# Mutating a nanobody against the ApaG domain of FBXO3

The nanobody studied here covers a patch of beta strands and neighbouring loops on the ApaG domain of human F-box only protein 3 (FBXO3), a surface that mixes hydrophobic and charged side chains. All structures and outcomes below come from computation, not measurement.

Target sequence: VATTGDITVSVSTSFLPELSSVHPPHYFFTYRIRIEMSKDALPEKACQLDSRYWRITNAKGDVEEVQGPGVVGEFPIISPGRVYEYTSCTTFSTTSGYMEGYYTFHFLYFKDKIFNVAIPRFHMACPTFRV

Starting nanobody: EVQLVESGGGLVQPGGSLRLSCAASGFTSSFVFGIHWVRRAPGKGEELVARLHPIAGKTYYADSVKGRFTISADISKNTAYLQMNSLRVEDTAVYYCARLSPNAPDGAGISELAHWGQGTLVTVSS

In silico complex, binder last:
């Protein structure tokens, strides 16, 4: 969970063994992201998501960076008391890794004003080697 | 590595139907990242026709095909489909299936596609 101004980003993850393989190593994970604005925020804080940035690190320390428009093809508007959720996925060639980054937003009523909202680092690990 | 193979193209009269298939091999579960159908008409650029993101549960259709085309996927068979109904002459194009790069999480744009098939020709004429 991370809060930037009036916006809170929460993440949950799941390992998908049915879509994963060991040979070749491809470990699939889903993540569900919740983006919400405090109901106490001023109405002029309403904003729209423009882009995402990800820094993705596997257990070997390999880093990949991703920059792109929207999230899963959408550009959600976030306003006081609103919640937006989406589910997406990633893979690692290692049994664990983590993701972190930020979304870039603009204010609806001040469209030339942009800001970043932190995505908290979240870890994903295959549980099969801990049994 | 990943190979995408389109099939189901051919010659059809206006008003007819075709079902395109896209089979993935070499890298199973390829369509979990999303699948796109893109077409290129003669002398034209690429047009995103339809997109399916199975994990997010999102679909997209170009305005030119809404109500006529339906995208679907069978993840267990690693195959995606494009059902094309009420075909028009302007639908004549080479149709490609493509999937999102594994290195583009949350992506959906045509510029974020990494693996493309060889294409299948659809010709709509009387």
């Amino acid at each position: 969970v991370a809060t930037t101004g009036d916006i809170t980003v929460s993440v949950s993850t799941s390992f998908l063994p049915e879509l994963s393989s060991v040979h070749p190593p491809h470990y699939f994970f889903t993540y569900r992201i919740r983006i919400e604005m405090s109901k106490d925020a001023l109405p002029e804080k309403a904003c729209q998501l423009d882009s995402r940035y990800w820094r993705i690190t596997n257990a070997k320390g390999d880093v990949e960076e991703v920059q792109g428009p929207g999230v899963v093809g959408e550009f959600p508007i976030i306003s006081p008391g609103r919640v937006y959720e989406y589910t997406s996925c990633t893979t690692f060639s290692t049994t664990s890794g983590y993701m972190e980054g930020y979304y870039t937003f603009h204010f609806l009523y001040f469209k030339d004003k942009i800001f970043n909202v932190a995505i908290p680092r979240f870890h994903m690990a295959c549980p099969t080697f801990r049994v | 590595e990943v190979q995408l193979v389109e099939s189901g193209g051919g010659l059809v009269q206006p008003g007819g139907s075709l079902r395109l298939s896209c089979a993935a091999s070499g890298f199973t579960s390829s369509f979990v990242f999303g699948i796109h159908w893109v077409r290129r008409a003669p002398g034209k650029g690429e047009e995103l026709v339809a997109r399916l993101h199975p994990i997010a549960g999102k679909t997209y259709y170009a305005d030119s095909v809404k109500g006529r085309f339906t995208i679907s996927a069978d993840i267990s068979k690693n195959t995606a489909y494009l059902q094309m109904n009420s075909l028009r002459v302007e639908d004549t194009a080479v149709y490609y299936c493509a999937r999102l790069s594994p290195n583009a999480p949350d992506g959906a744009g045509i510029s974020e596609l990494a693996h493309w098939g060889q294409g299948t020709l659809v010709t709509v004429s009387s």

Initially, the binder's CDR1 loop rests on target L19, F28, C89 and T91. CDR2 covers target V72, E74 and the strand from T87 to C89, while CDR3 reaches target R52 and its neighbours.

## Round 1: A to L at position 56

What does a longer aliphatic side chain do in CDR2?

Prediction: The design ranks about the same, so the start remains the running best. Binder A56 touches target V72, whereas leucine lies against T87, exchanging one contact for another.

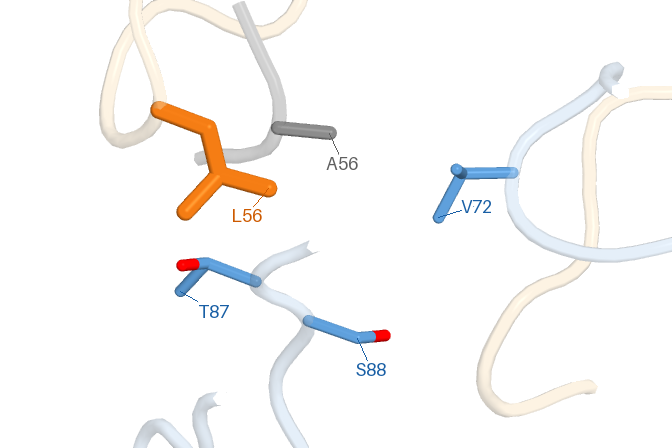
A to L at position 56 near target V72, T87 and S88, with the old side chain gray, the new one orange and target residues blue. Each close-up shows one of several predicted models, with close polar atoms joined by dashes; only those that persist from model to model count as bonds in the text.

## Round 2: N to F at position 103

How does an aromatic ring fare at this CDR3 position?

Prediction: Predicted binding is essentially unchanged, and the mutation is dropped. Binder N103 only grazes target E64 and V66. Phenylalanine settles against E64, but offers its carboxylate neither an opposite charge nor a conventional hydrogen bond.

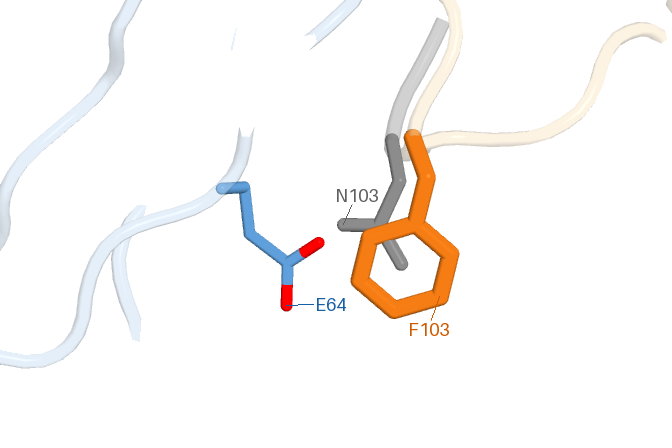
N to F at position 103 beside target E64.

## Round 3: A to F at position 56

What happens when a ring replaces this CDR2 alanine?

Prediction: It comes out level, and alanine stays. The ring leaves target V72 for T30, T87 and S88, while binder F33 loses target F28 and C89. The gains and losses may cancel.

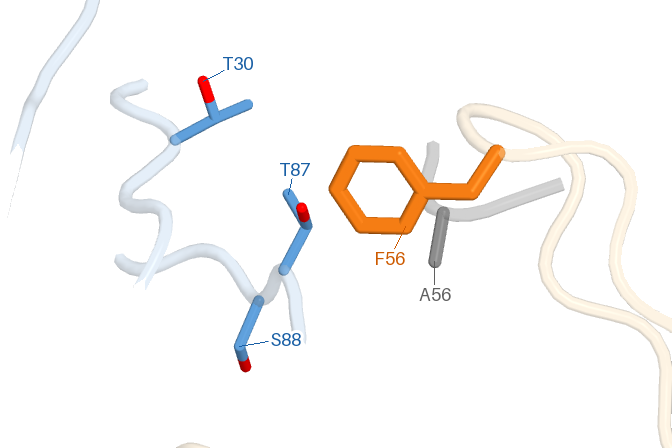
A to F at position 56 near target T30, T87 and S88, with the old binder overlaid on the new pose.

## Round 4: I to W at position 55, A to W at position 56, D to K at position 106

What follows from two tryptophans in CDR2 and a charge reversal in CDR3?

Prediction: The design is predicted to bind far worse and is discarded. In the running best, binder I55 and A56 touch target T87 to C89 and V72, and binder D106 hydrogen-bonds to target Y31, W54, Y86 and S88. The mutant cannot be placed reliably, so its contacts are unknown. Crowding by the tryptophans or repulsion between lysine and target R52 is plausible, but no single mutation can be blamed.

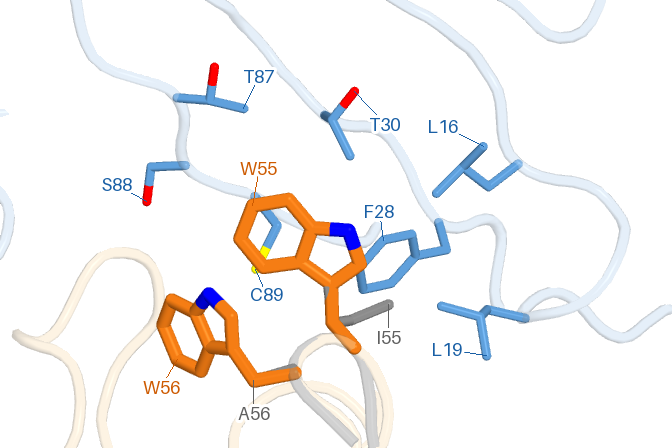
I to W at position 55 and A to W at position 56 near target L19, F28 and T87 to C89, with the old binder overlaid on the new pose.

## Round 5: H to Y at position 53, N to I at position 103, A to Y at position 104

Do two tyrosines and an isoleucine alter the ranking?

Prediction: The ranking hardly moves, and none is kept. In CDR2, Y53 touches target V72 as histidine does. In CDR3, I103 makes fuller contact with target E64, but Y104, like alanine, only skims target R52 and V66.

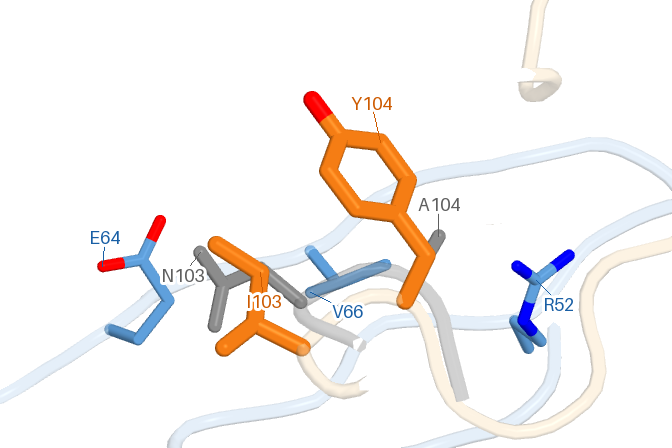
N to I at position 103 and A to Y at position 104 near target R52, E64 and V66.

## Round 6: D to L at position 106

What if a hydrophobic residue replaces the CDR3 aspartate?

Prediction: Predicted affinity is about the same, and aspartate stays. Leucine gives up the aspartate's hydrogen bonds and rests on target V72. The pose shifts, with binder H53 bonding to target S88 and binder F33 reaching target T90, which may compensate. A richly connected residue is not necessarily indispensable.

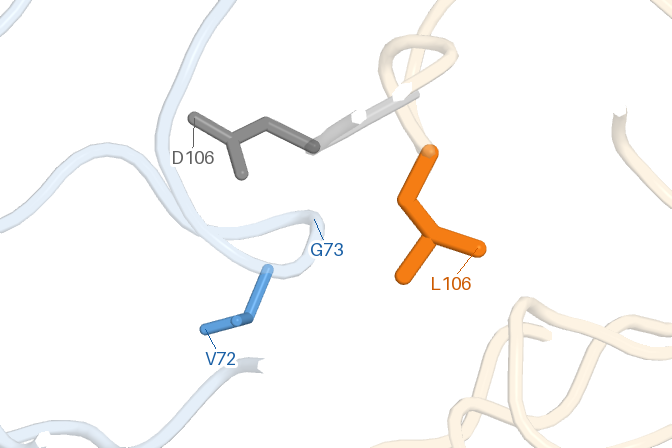
D to L at position 106 near target V72 and G73, with the old binder overlaid on the new pose.

## Round 7: I to F at position 55

How does a ring compare with a branched side chain in CDR2?

Prediction: The two rank alike, so isoleucine remains. Binder I55 lies along target T87 to C89, while phenylalanine keeps C89 and turns toward L16, F28 and T30. Binder V32 loses target L19, so packing seems redistributed rather than improved.

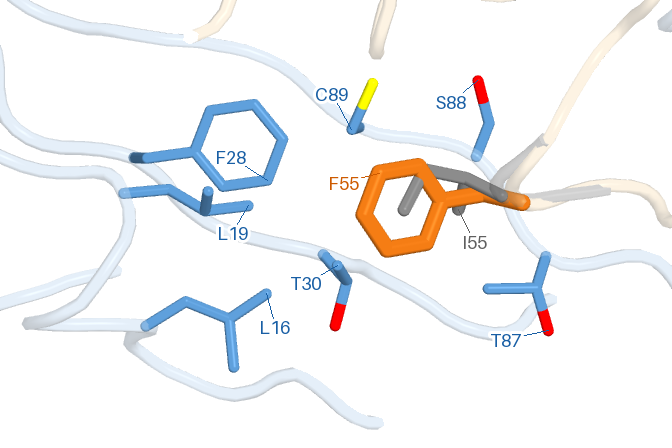
I to F at position 55 among target L16, F28, T30 and T87 to C89.

## Round 8: S to Y at position 29, L to D at position 100, P to G at position 105

What comes of a larger CDR1 residue plus added charge and flexibility in CDR3?

Prediction: The result is roughly a tie, and the running best stands. Binder S29 touches target L19, whereas Y29 hydrogen-bonds to target H26 and contacts F28. Binder position 100 has no lasting contact either way. Glycine loses proline's packing on target I56, V66 and M99 and its backbone bond to R52. Opposing effects could be hidden here.

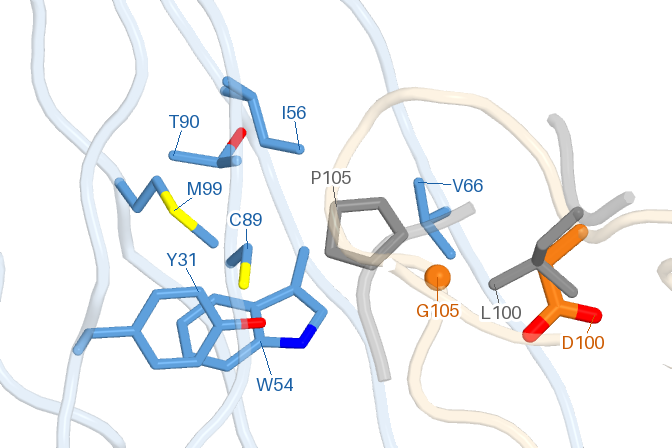
P to G at position 105 and L to D at position 100, with target I56, V66, C89 and M99.

## Round 9: K to R at position 58

Does the kind of positive side chain in CDR2 matter?

Prediction: Predicted binding holds steady, and lysine is retained. Both residues form a salt bridge with target E74. Arginine adds contact with target V72 and a hydrogen bond to Y84, perhaps offset by binder P105 losing target R52 and I56.

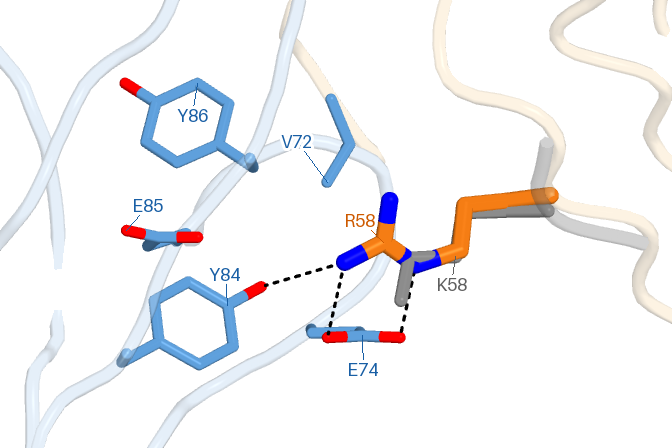
K to R at position 58 near target V72, E74 and Y84.

## Round 10: A to N at position 104

What does a small amide do at this CDR3 position?

Prediction: It comes out ahead in the prediction and becomes the running best. Alanine only brushes target R52 and V66, while asparagine hydrogen-bonds to R52. An amide oxygen suits arginine's hydrogen-bond donors, which probably explains the gain. The tyrosine in round 5 makes no such bond.

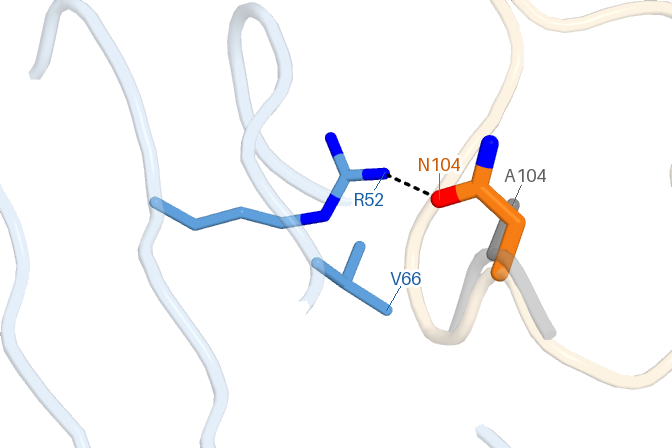
A to N at position 104 beside target R52 and V66.

## Round 11: F to I at position 33

With N104 in place, what does removing this CDR1 ring do?

Prediction: The design ranks on a par with the running best, which keeps phenylalanine. Binder F33 here touches target F28 and T91, and isoleucine touches F28 and C89. Either hydrophobic shape appears adequate.

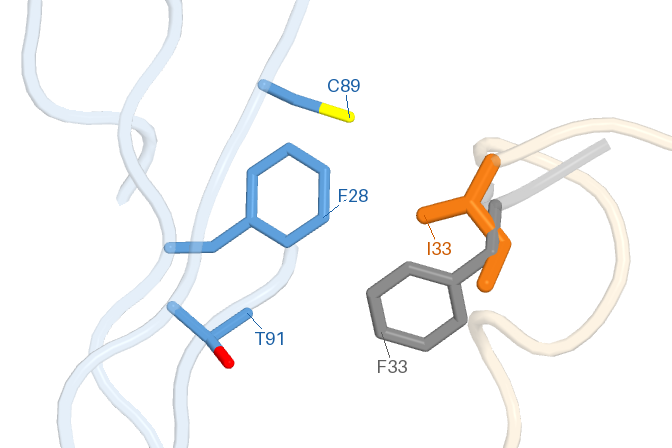
F to I at position 33 near target F28, C89 and T91.

## Round 12: K to N at position 58, P to W at position 105, A to S at position 108

How does the binder respond to one less charge in CDR2, with a large ring and a hydroxyl in CDR3?

Prediction: Predicted binding is far weaker, and all three are dropped. Binder N58 trades the salt bridge with target E74 for a bond to the T87 backbone. Binder W105 contacts target C89 in place of R52, I56, V66 and M99. Binder S108 leaves target V72 and bonds to the backbone of P69, V71 and G73, while binder F33 loses target F28 and T91. Bulk or the lost charge pair may be responsible, but the effects cannot be separated.

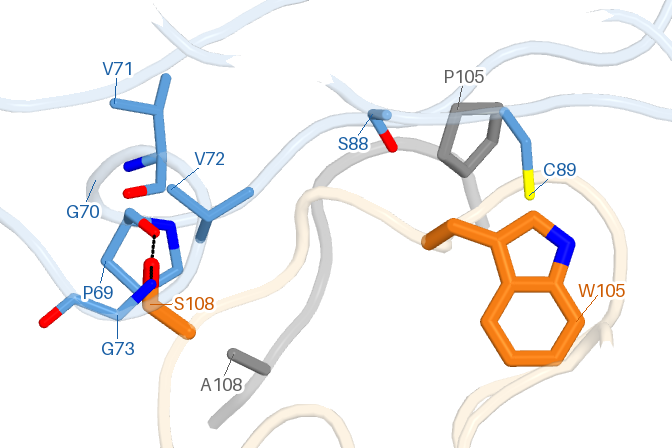
P to W at position 105 and A to S at position 108 near target P69 to G73, S88 and C89.

## Round 13: P to A at position 105

What happens when alanine replaces this CDR3 proline?

Prediction: Predicted affinity is higher, and A105 joins N104 in the running best. Alanine touches target C89 instead of R52, I56, V66 and M99. Binder D106 loses packing on target Y31, W54 and Y86 but gains a salt bridge with R52. Binder N104 also reaches target V66, and binder I55 target F28. Removing the proline ring may let the loop settle more favorably, although glycine brings no net gain in the different setting of round 8.

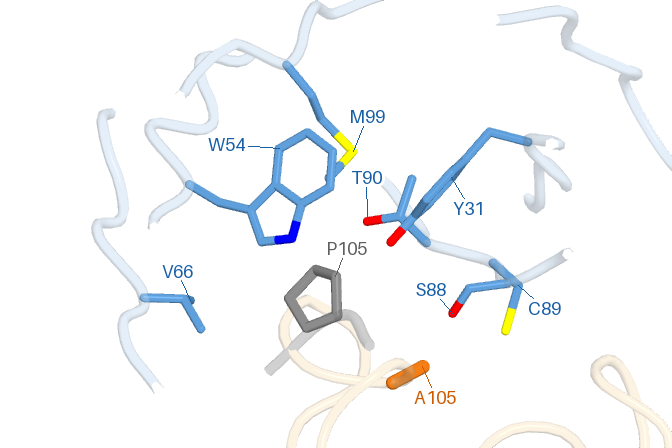
P to A at position 105, with target Y31, W54, V66, C89 and M99.

## Round 14: S to Y at position 29, N to R at position 103, G to N at position 109

What is the effect of a CDR1 tyrosine together with arginine and asparagine in CDR3?

Prediction: The design ranks better, and all three enter the running best. Binder Y29 rests on target L19, which serine now scarcely reaches. Binder R103 keeps asparagine's packing on target I56 and E64, turns the E64 hydrogen bond into a salt bridge, and bonds to T91 instead of T90. Binder N109 grazes target P69, where glycine has no stable contact. The charge pair is a plausible cause, but no variant isolates it.

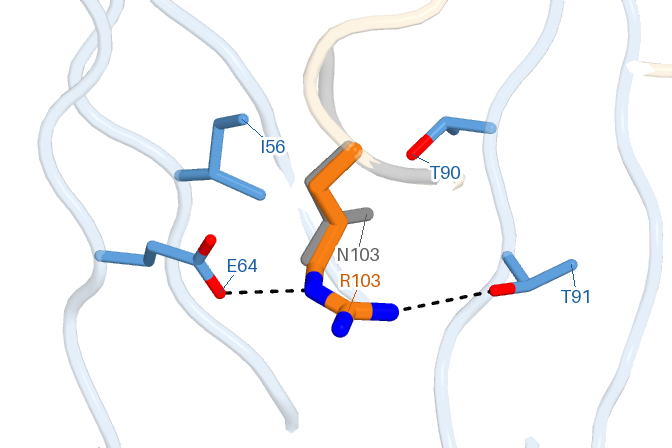
N to R at position 103 near target I56, E64, T90 and T91.

## The resulting design

The overall best is the round 14 design, carrying Y29, R103, N104, A105 and N109. It is predicted to bind far better than the start, and its interface is modelled with confidence.

Final sequence: EVQLVESGGGLVQPGGSLRLSCAASGFTYSFVFGIHWVRRAPGKGEELVARLHPIAGKTYYADSVKGRFTISADISKNTAYLQMNSLRVEDTAVYYCARLSPRNADGANISELAHWGQGTLVTVSS

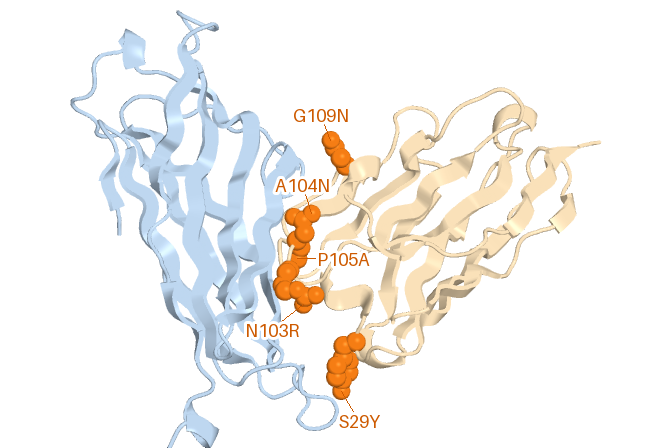
The final complex, with the target pale blue, the binder pale orange and side chains that differ from the start as orange spheres.

## What this target wants from a binder

The predictions favor a CDR3 that complements the target's charges. Binder N104, D106 and E112 engage target R52, and binder R103 pairs with target E64. The clearest evidence supports an amide at position 104 and alanine at 105, each tested alone. Y29, R103 and N109 are supported only as a group.

Hydrophobic side chains at binder positions 33 and 55 cover target F28 and the strand around C89, while a positive residue at 58 meets target E74. Larger hydrophobic residues at 55 or 56, or a ring at 103, bring no predicted benefit alone.

The combinations to avoid, according to the predictions, put tryptophan at 55 and 56 with lysine at 106, or tryptophan at 105 with asparagine at 58 and serine at 108. Both add considerable bulk while changing a charge at the interface.